The target was the phosphatase-like domain-containing protein of the beta-lactamase hydrolase-like type, from Pseudomonadota.

Target sequence: MSLPVRVLTDDFSVAPQLSPDDMPAVAAAGYKSVIINRPDYEGGQDQPTAAQVTEAALNAGLQVEYQPVVGSAMTADDVAHFAQLLRTMPAPVLAYCRSGTRCTNLFLAAQQS

Starting minibinder: SEANFREQRRIHAAARREFEELQRLAARYARDHPKIQSLLRAIRGAFGLMREHVELPIDDLEEHLEYAALFRVLVGAFRENLRRLLAQ

In silico complex, binder last:
Amino acid sequence: MSLPVRVLTDDFSVAPQLSPDDMPAVAAAGYKSVIINRPDYEGGQDQPTAAQVTEAALNAGLQVEYQPVVGSAMTADDVAHFAQLLRTMPAPVLAYCRSGTRCTNLFLAAQQS
Amino acid sequence: SEANFREQRRIHAAARREFEELQRLAARYARDHPKIQSLLRAIRGAFGLMREHVELPIDDLEEHLEYAALFRVLVGAFRENLRRLLAQ
């Protein structure tokens, strides 16, 4: 199965919800870092937790950061923090949320900070 | 809830009105103010990119609310930057 990523720039891509089992493929595709923007339990009990994905990502050699953002309540502080992650985490970076939209919006807003 | 959705639509409409007012204010000063000219260019670029990545009109409620949040953040940044430049 291929990863459902959408490439925004050479250094940044977004995806809908990923699982721990996806992390080896994320590393194999050349990503160095993962940002998790989906709050735990937003999609209920079937949603992999940030801790589960983080463990798998670390085991695959990826750096990982958990920055939960409710997309309809995104703030300037959320954008500033996301921009800081983009400056400091090894590229290419893959961010995921429920559909990729929230991650895309954070990226667009971060480009203006 | 439906009441919360109506409140969010009202908040978004206010942000759109503020954006229009901020653009008019900035335009008054931009002719002779290079930093305000640059701010207008940057804001137009940001909203251009937003339109490229978000297909309008948005029919899905959750997508609309996320678009509205992005819109508010961009308007807030514009407001703060314009206020700072006009105070100099």
């Amino acid at each position: 199965m291929s990863l459902p990523v959408r490439v925004l720039t050479d250094d940044f891509s977004v995806a809908p919800q990923l699982s721990p089992d996806d992390m080896p493929a994320v590393a194999a595709a050349g990503y160095k870092s993962v940002i998790i923007n989906r709050p735990d339990y937003e999609g209920g009990q079937d949603q992999p937790t940030a801790a589960q994905v983080t463990e798998a990502a670390l085991n695959a050699g990826l750096q990982v950061e958990y920055q939960p953002v409710v997309g309809s309540a995104m703030t300037a502080d959320d954008v500033a923090h996301f921009a800081q992650l983009l400056r400091t985490m090894p590229a290419p970076v893959l961010a995921y949320c429920r559909s990729g939209t929230r991650c895309t919006n954070l990226f667009l807003a971060a480009q203006q900070s | 809830s439906e009441a919360n959705f109506r409140e969010q639509r009202r908040i978004h409409a206010a942000a759109r009105r503020e954006f229009e007012e901020l653009q008019r204010l900035a335009a008054r000063y931009a002719r002779d103010h290079p930093k305000i000219q640059s701010l207008l260019r940057a804001i137009r670029g940001a909203f251009g990119l937003m339109r490229e990545h978000v297909e309008l009109p948005i029919d899905d409620l959750e997508e609309h609310l996320e678009y509205a949040a992005l819109f508010r953040v961009l308007v807030g940044a514009f407001r703060e930057n314009l206020r700072r430049l006009l105070a100099q």

All structures and binding outcomes here are computed predictions, untested by experiment.

## Mutant 1: S38→R and A46→Q

Both mutations fell in the binder's helix 2, where A46 rested against target Q112 and S38 made no lasting contact. Think of the pair as a predicted upgrade to binding.

R38 only grazed target Q112, and Q46 brushed target N105 and L108. The gain may have come from helix 3, where E62 now packed against target R98, Y67 met target T101, and E66 formed a backbone hydrogen bond with target N105. Binder H53 and L74 lost contacts. This became the reference, the design on which the next mutants were built.

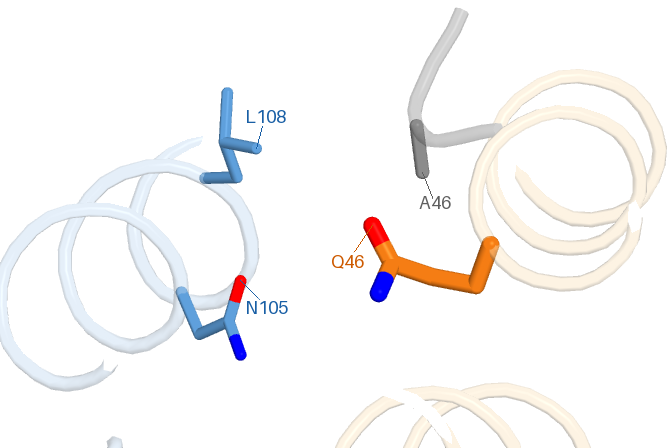
A46→Q, with the old side chain gray, the new one orange, and target N105 and L108 blue. These views use one predicted model apiece and draw its polar contacts as dashes; a bond that most other predictions lack is treated as absent in the text.

## Mutant 2: L39→F and R72→M

In the reference, L39 on helix 2 leaned on target Q112, while R72 on helix 3 hydrogen-bonded to the backbone of target M74. In this mutant, the modelled interaction was greatly weakened.

No reliable binding arrangement emerged. Methionine cannot donate arginine's hydrogen bond, though the bulkier phenylalanine may also have hurt.

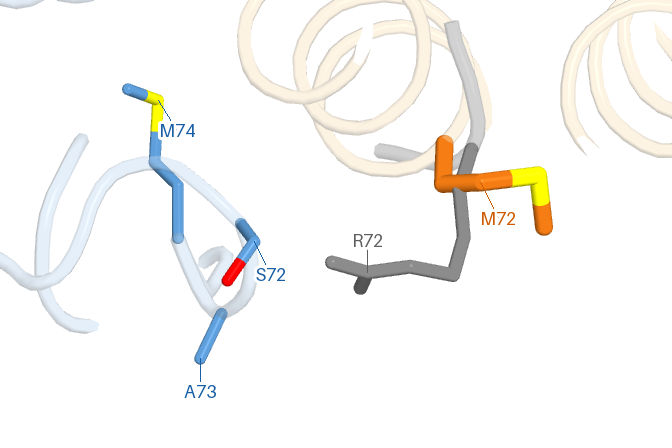
R72→M beside target S72, A73 and M74.

## Mutant 3: A42→N and E63→S

A42 on helix 2 lightly touched target Q112, and E63 on helix 3 skimmed target T101. On this prediction, the mutations would make binding far weaker.

The binder could not be placed with confidence, a loss that such faint contacts do not explain.

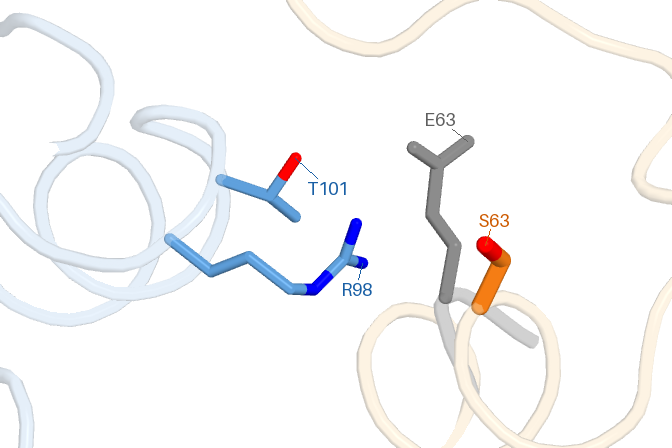
E63→S near target R98 and T101.

## Mutant 4: A42→S and L70→W

Binder A42 sat at the edge of target Q112, while L70 on helix 3 nestled among target M74, N105 and A109. Think of these changes as a steep downgrade to predicted binding.

The complex became uncertain, perhaps because tryptophan was too large for leucine's niche.

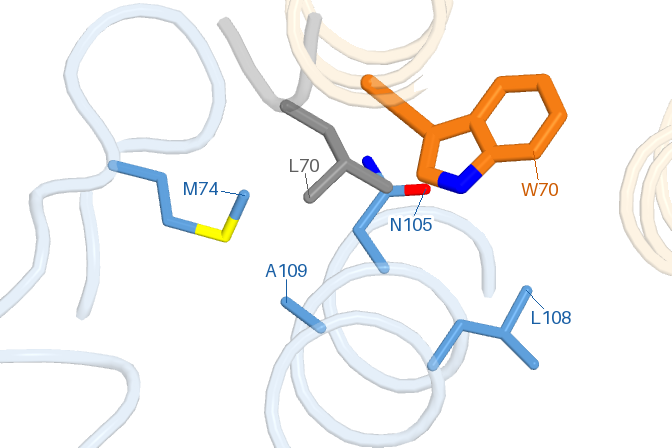
L70→W among target M74, N105, L108 and A109.

## Mutant 5: E62→Q and G76→A

On helix 3, E62 formed a salt bridge with target R98, despite lying near the target's negatively charged E42. Binder G76 had no steady partner. Here the computed interaction was weakened sharply.

No dependable pose was found. Neutral glutamine cannot form a salt bridge, a plausible cause, although G76→A was never tested separately.

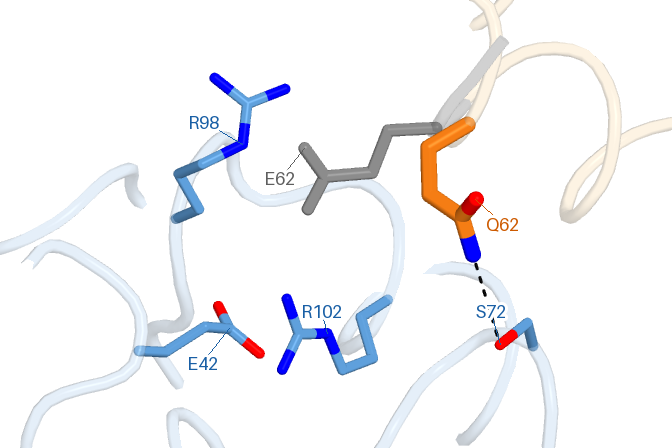
E62→Q with target E42, S72, R98 and R102.

## Mutant 6: L39→Y and E62→A

This pair replaced the leucine against target Q112 and the glutamate paired with target R98. The prediction was for much weaker binding.

The binder's position was unresolved. Alanine offers neither glutamate's charge nor its reach, which again suggested the salt bridge mattered, though tyrosine could share the blame.

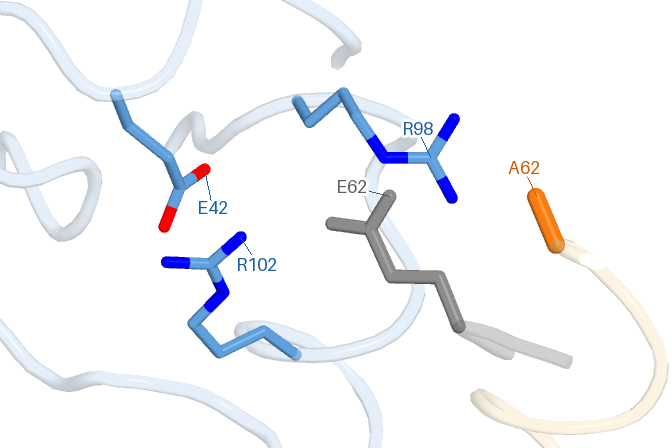
E62→A near target E42, R98 and R102.

## Mutant 7: A69→L and V73→F

A turn apart on helix 3, A69 lay against target S72, and V73 against target M74 and T75. Think of this pair as a major predicted downgrade.

No convincing complex formed. Both side chains grew, so they may have crowded this target loop.

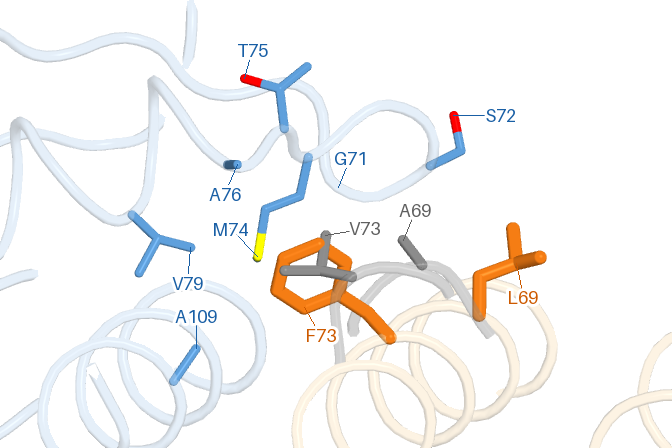
A69→L and V73→F facing target residues including S72, M74 and T75.

## Mutant 8: K35→H and R38→S

K35 and R38, on helix 2, each made only glancing contact with target Q112, and the second mutation restored the starting serine. In this mutant, the predicted interaction was strengthened.

H35 packed against target Q112 and hydrogen-bonded to its backbone, while S38 also hydrogen-bonded to that residue. Compact polar groups may suit this spot better than long, flexible, positive ones. The mutant became the reference, keeping Q46.

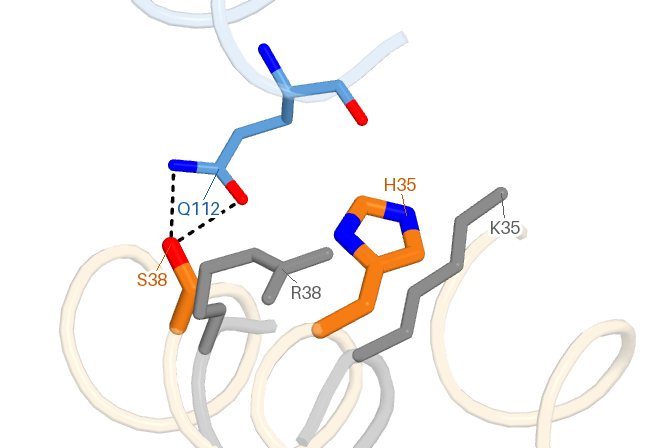
K35→H and R38→S around target Q112.

## Mutant 9: A14→E and H35→R

A14 on helix 1 had no regular target contact, whereas H35 held the backbone of target Q112. On this prediction, the pair would make binding much weaker.

Neither new residue engaged the target. Binder S38 and L39 lost target Q112, and E63 lost a hydrogen bond to target T101. New contacts from binder Q46 and L74 did not compensate, and removing the histidine seemed the likelier cause.

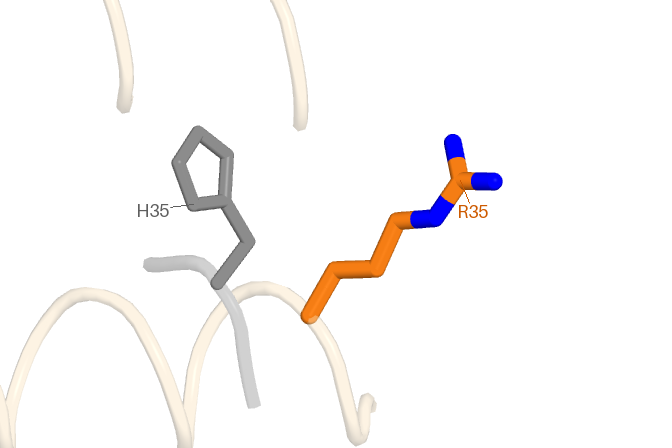
H35→R, with no target residue near enough to draw.

## Mutant 10: L70→K and L74→V

Binder L70 packed among target M74, N105 and A109, while L74, a turn along, touched target Q112. Think of these swaps as a large downgrade to expected binding.

There was no trustworthy pose. Burying lysine's charge was probably costly, and valine may have fallen short of its partner.

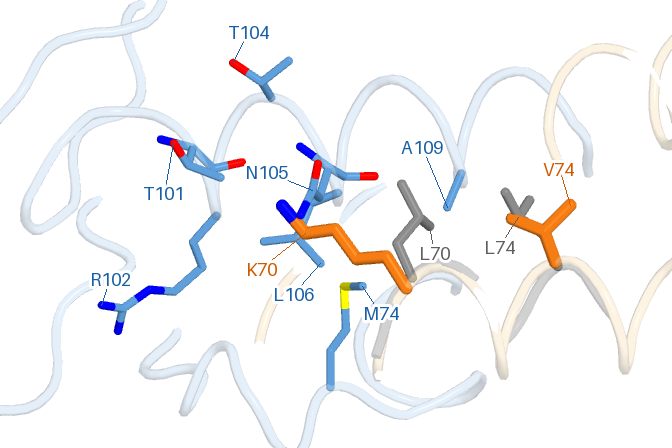
L70→K and L74→V with target residues including M74, N105 and A109.

## Mutant 11: E63→S and L70→Q

In the reference, E63 hydrogen-bonded to target T101, and L70 filled the space by target M74, N105 and A109. With both replaced, the modelled interaction was severely weakened.

The binding arrangement was unclear. Glutamine is near leucine in size but polar, hinting that position 70 needed hydrophobicity as well as fit. E63→S may also have contributed.

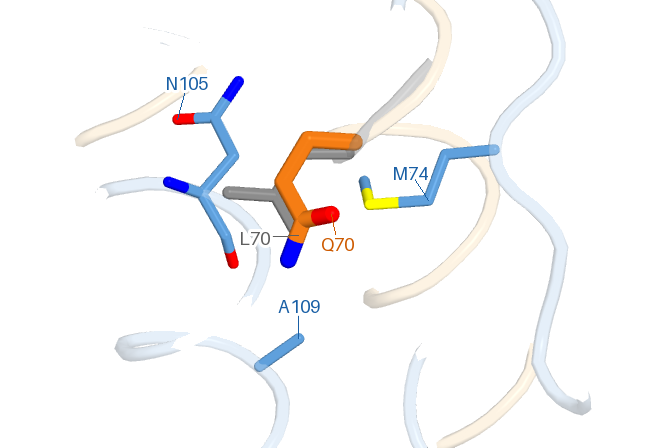
L70→Q among target M74, N105 and A109.

## Mutant 12: L39→H and E63→W

Binder L39 rested on target Q112, and E63 bonded to target T101. On this prediction, the mutations would make binding weaker.

H39 kept the packing, and binder L74 gained target A109, but W63 found no stable partner. Binder H35 and S38 also lost their hydrogen bonds to target Q112. The missing polar contacts probably outweighed any relief as binder E62 parted from target E42.

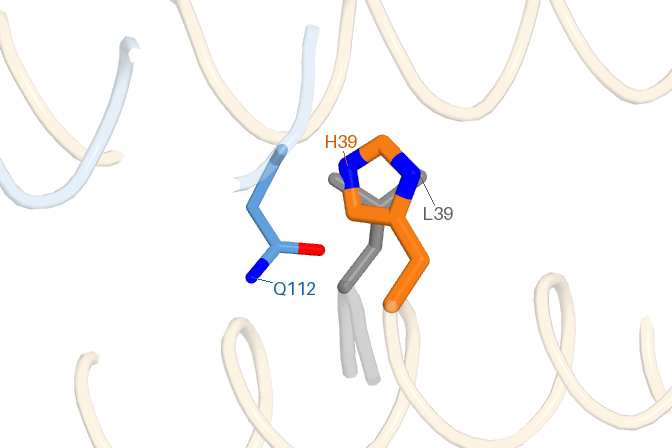
L39→H beside target Q112.

## Mutant 13: L65→Q and A69→Q

On helix 3, L65 brushed target S72 and A69 packed against it. Think of the two glutamines as a heavy predicted downgrade.

The binder had no well-defined placement. As with A69→L, a longer side chain may not have fitted against the loop.

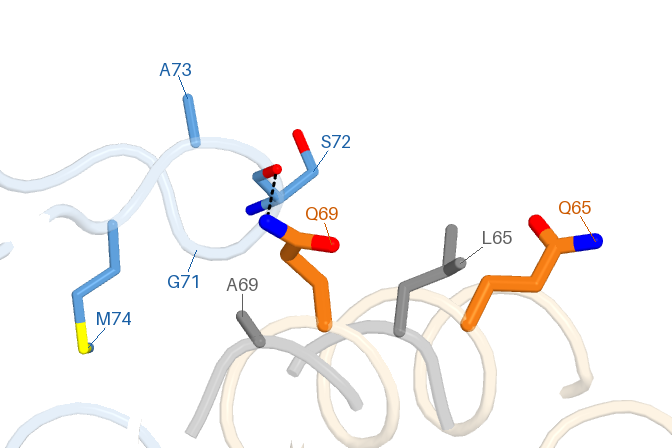
L65→Q and A69→Q along target G71, S72, A73 and M74.

## Mutant 14: H35→M and Y67→T

Binder H35 bonded to the backbone of target Q112, while Y67 on helix 3 lay against target T101. In this mutant, the computed interaction was greatly weakened.

The pose was unreliable. Methionine lacks histidine's hydrogen-bonding ring and threonine lacks tyrosine's reach, so either could have been responsible.

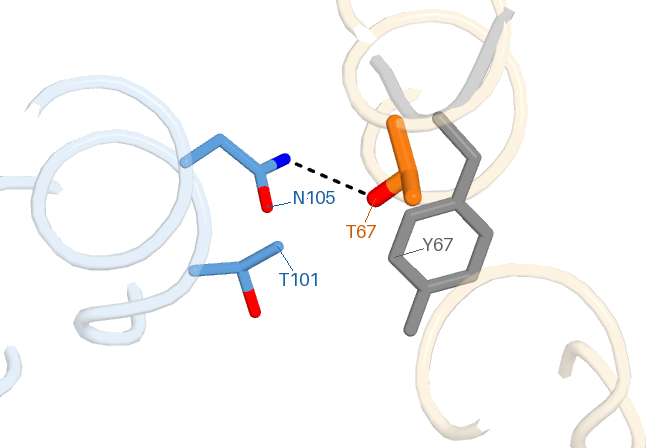
Y67→T near target T101 and N105.

## Mutant 15: R72→K and L74→A

Binder R72 hydrogen-bonded to the backbone of target M74, and L74 met target Q112. These changes were predicted to make binding far weaker.

No clear complex emerged. Lysine kept the charge but perhaps not the bonding geometry, while alanine offered less surface for packing.

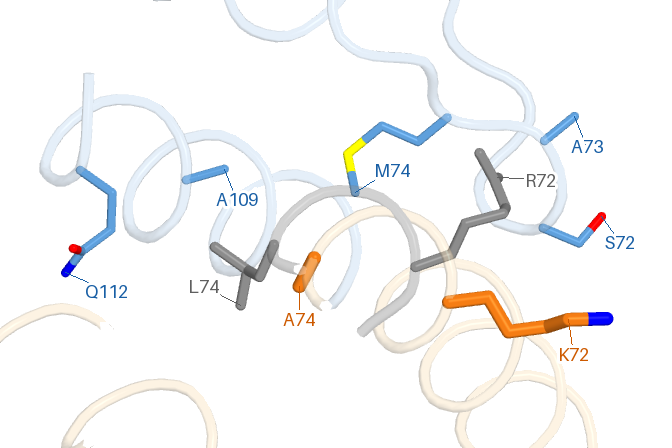
R72→K and L74→A with target S72, A73, M74, A109 and Q112.

## Mutant 16: H64→F and A77→Y

Neither H64 nor A77, both on helix 3, consistently touched the target. Think of this pair as an upgrade to modelled binding.

Y77 packed against target A109, Q112 and S113, while F64 remained out of contact. Binder E66 picked up target T101 as E63 lost its hydrogen bond there. Tyrosine was the likelier contributor, its ring apparently spanning a gap that alanine could not. Both mutations entered the reference.

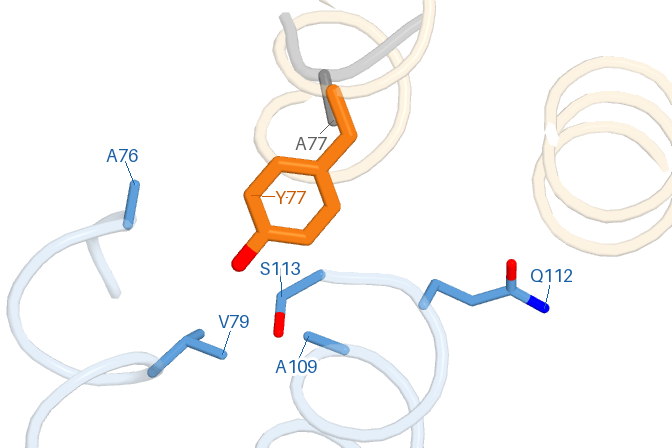
A77→Y with target A76, V79, A109, Q112 and S113.

## Mutant 17: L39→M and E62→D

Binder L39 still lay on target Q112, and E62 still paired with target R98. In this mutant, the predicted interaction was much weakened.

M39 kept its packing and added a backbone hydrogen bond with target Q112. However, D62 lost steady contact, and binder E66 slipped off target T101. Aspartate has glutamate's charge but is one carbon shorter, probably too short for the salt bridge.

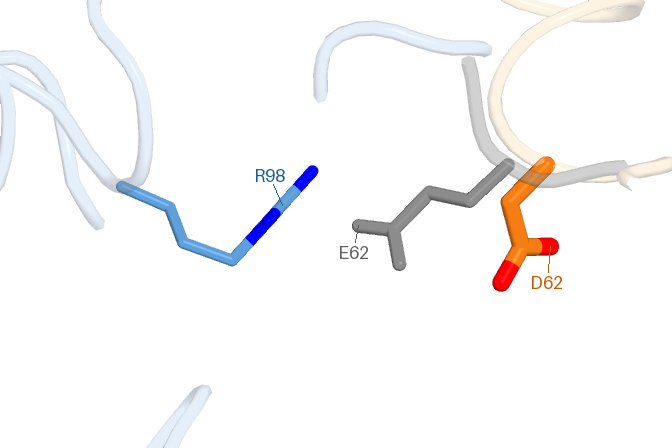
E62→D and target R98.

## What the target wants

The best design was mutant 16, carrying K35→H, A46→Q, H64→F and A77→Y. Its interface was modelled with confidence, and its predicted binding was far better than the starting design's.

Final sequence: SEANFREQRRIHAAARREFEELQRLAARYARDHPHIQSLLRAIRGQFGLMREHVELPIDDLEEFLEYAALFRVLVGYFRENLRRLLAQ

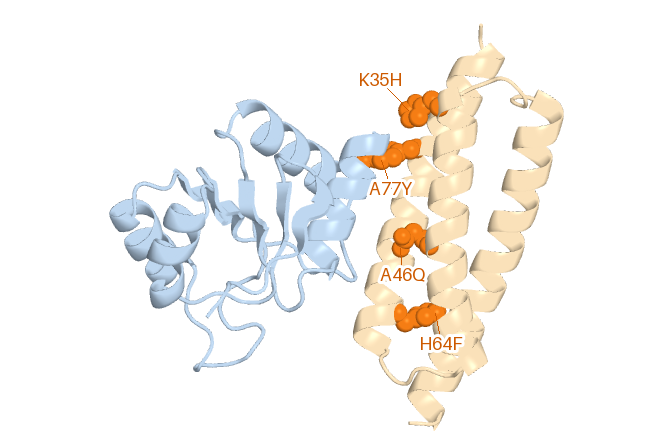
The final complex, with the target pale blue, the binder pale orange and the side chains changed from the start as orange spheres.

Because mutations came in pairs, preferences at single positions remain inferences. On the binder's helix 2, the predictions favor surrounding target Q112 with compact hydrogen-bonding residues, H35 and S38, supported by packing from L39 and a small A42.

On helix 3, they favor a glutamate at 62 to reach target R98, with E66 engaging target T101, R102 and N105. The target's S72–T75 loop appears best matched by a small A69, a modest hydrophobic V73 and an R72 that bonds to its backbone. Against the target helix carrying N105, A109 and Q112, the preferred residues are leucines at 70 and 74 and an aromatic tyrosine at 77.

The predictions argue against shortening or neutralizing binder E62, enlarging A42, A69 or V73, trimming L74, placing long flexible side chains at 35, or putting bulky, polar or charged ones at 70.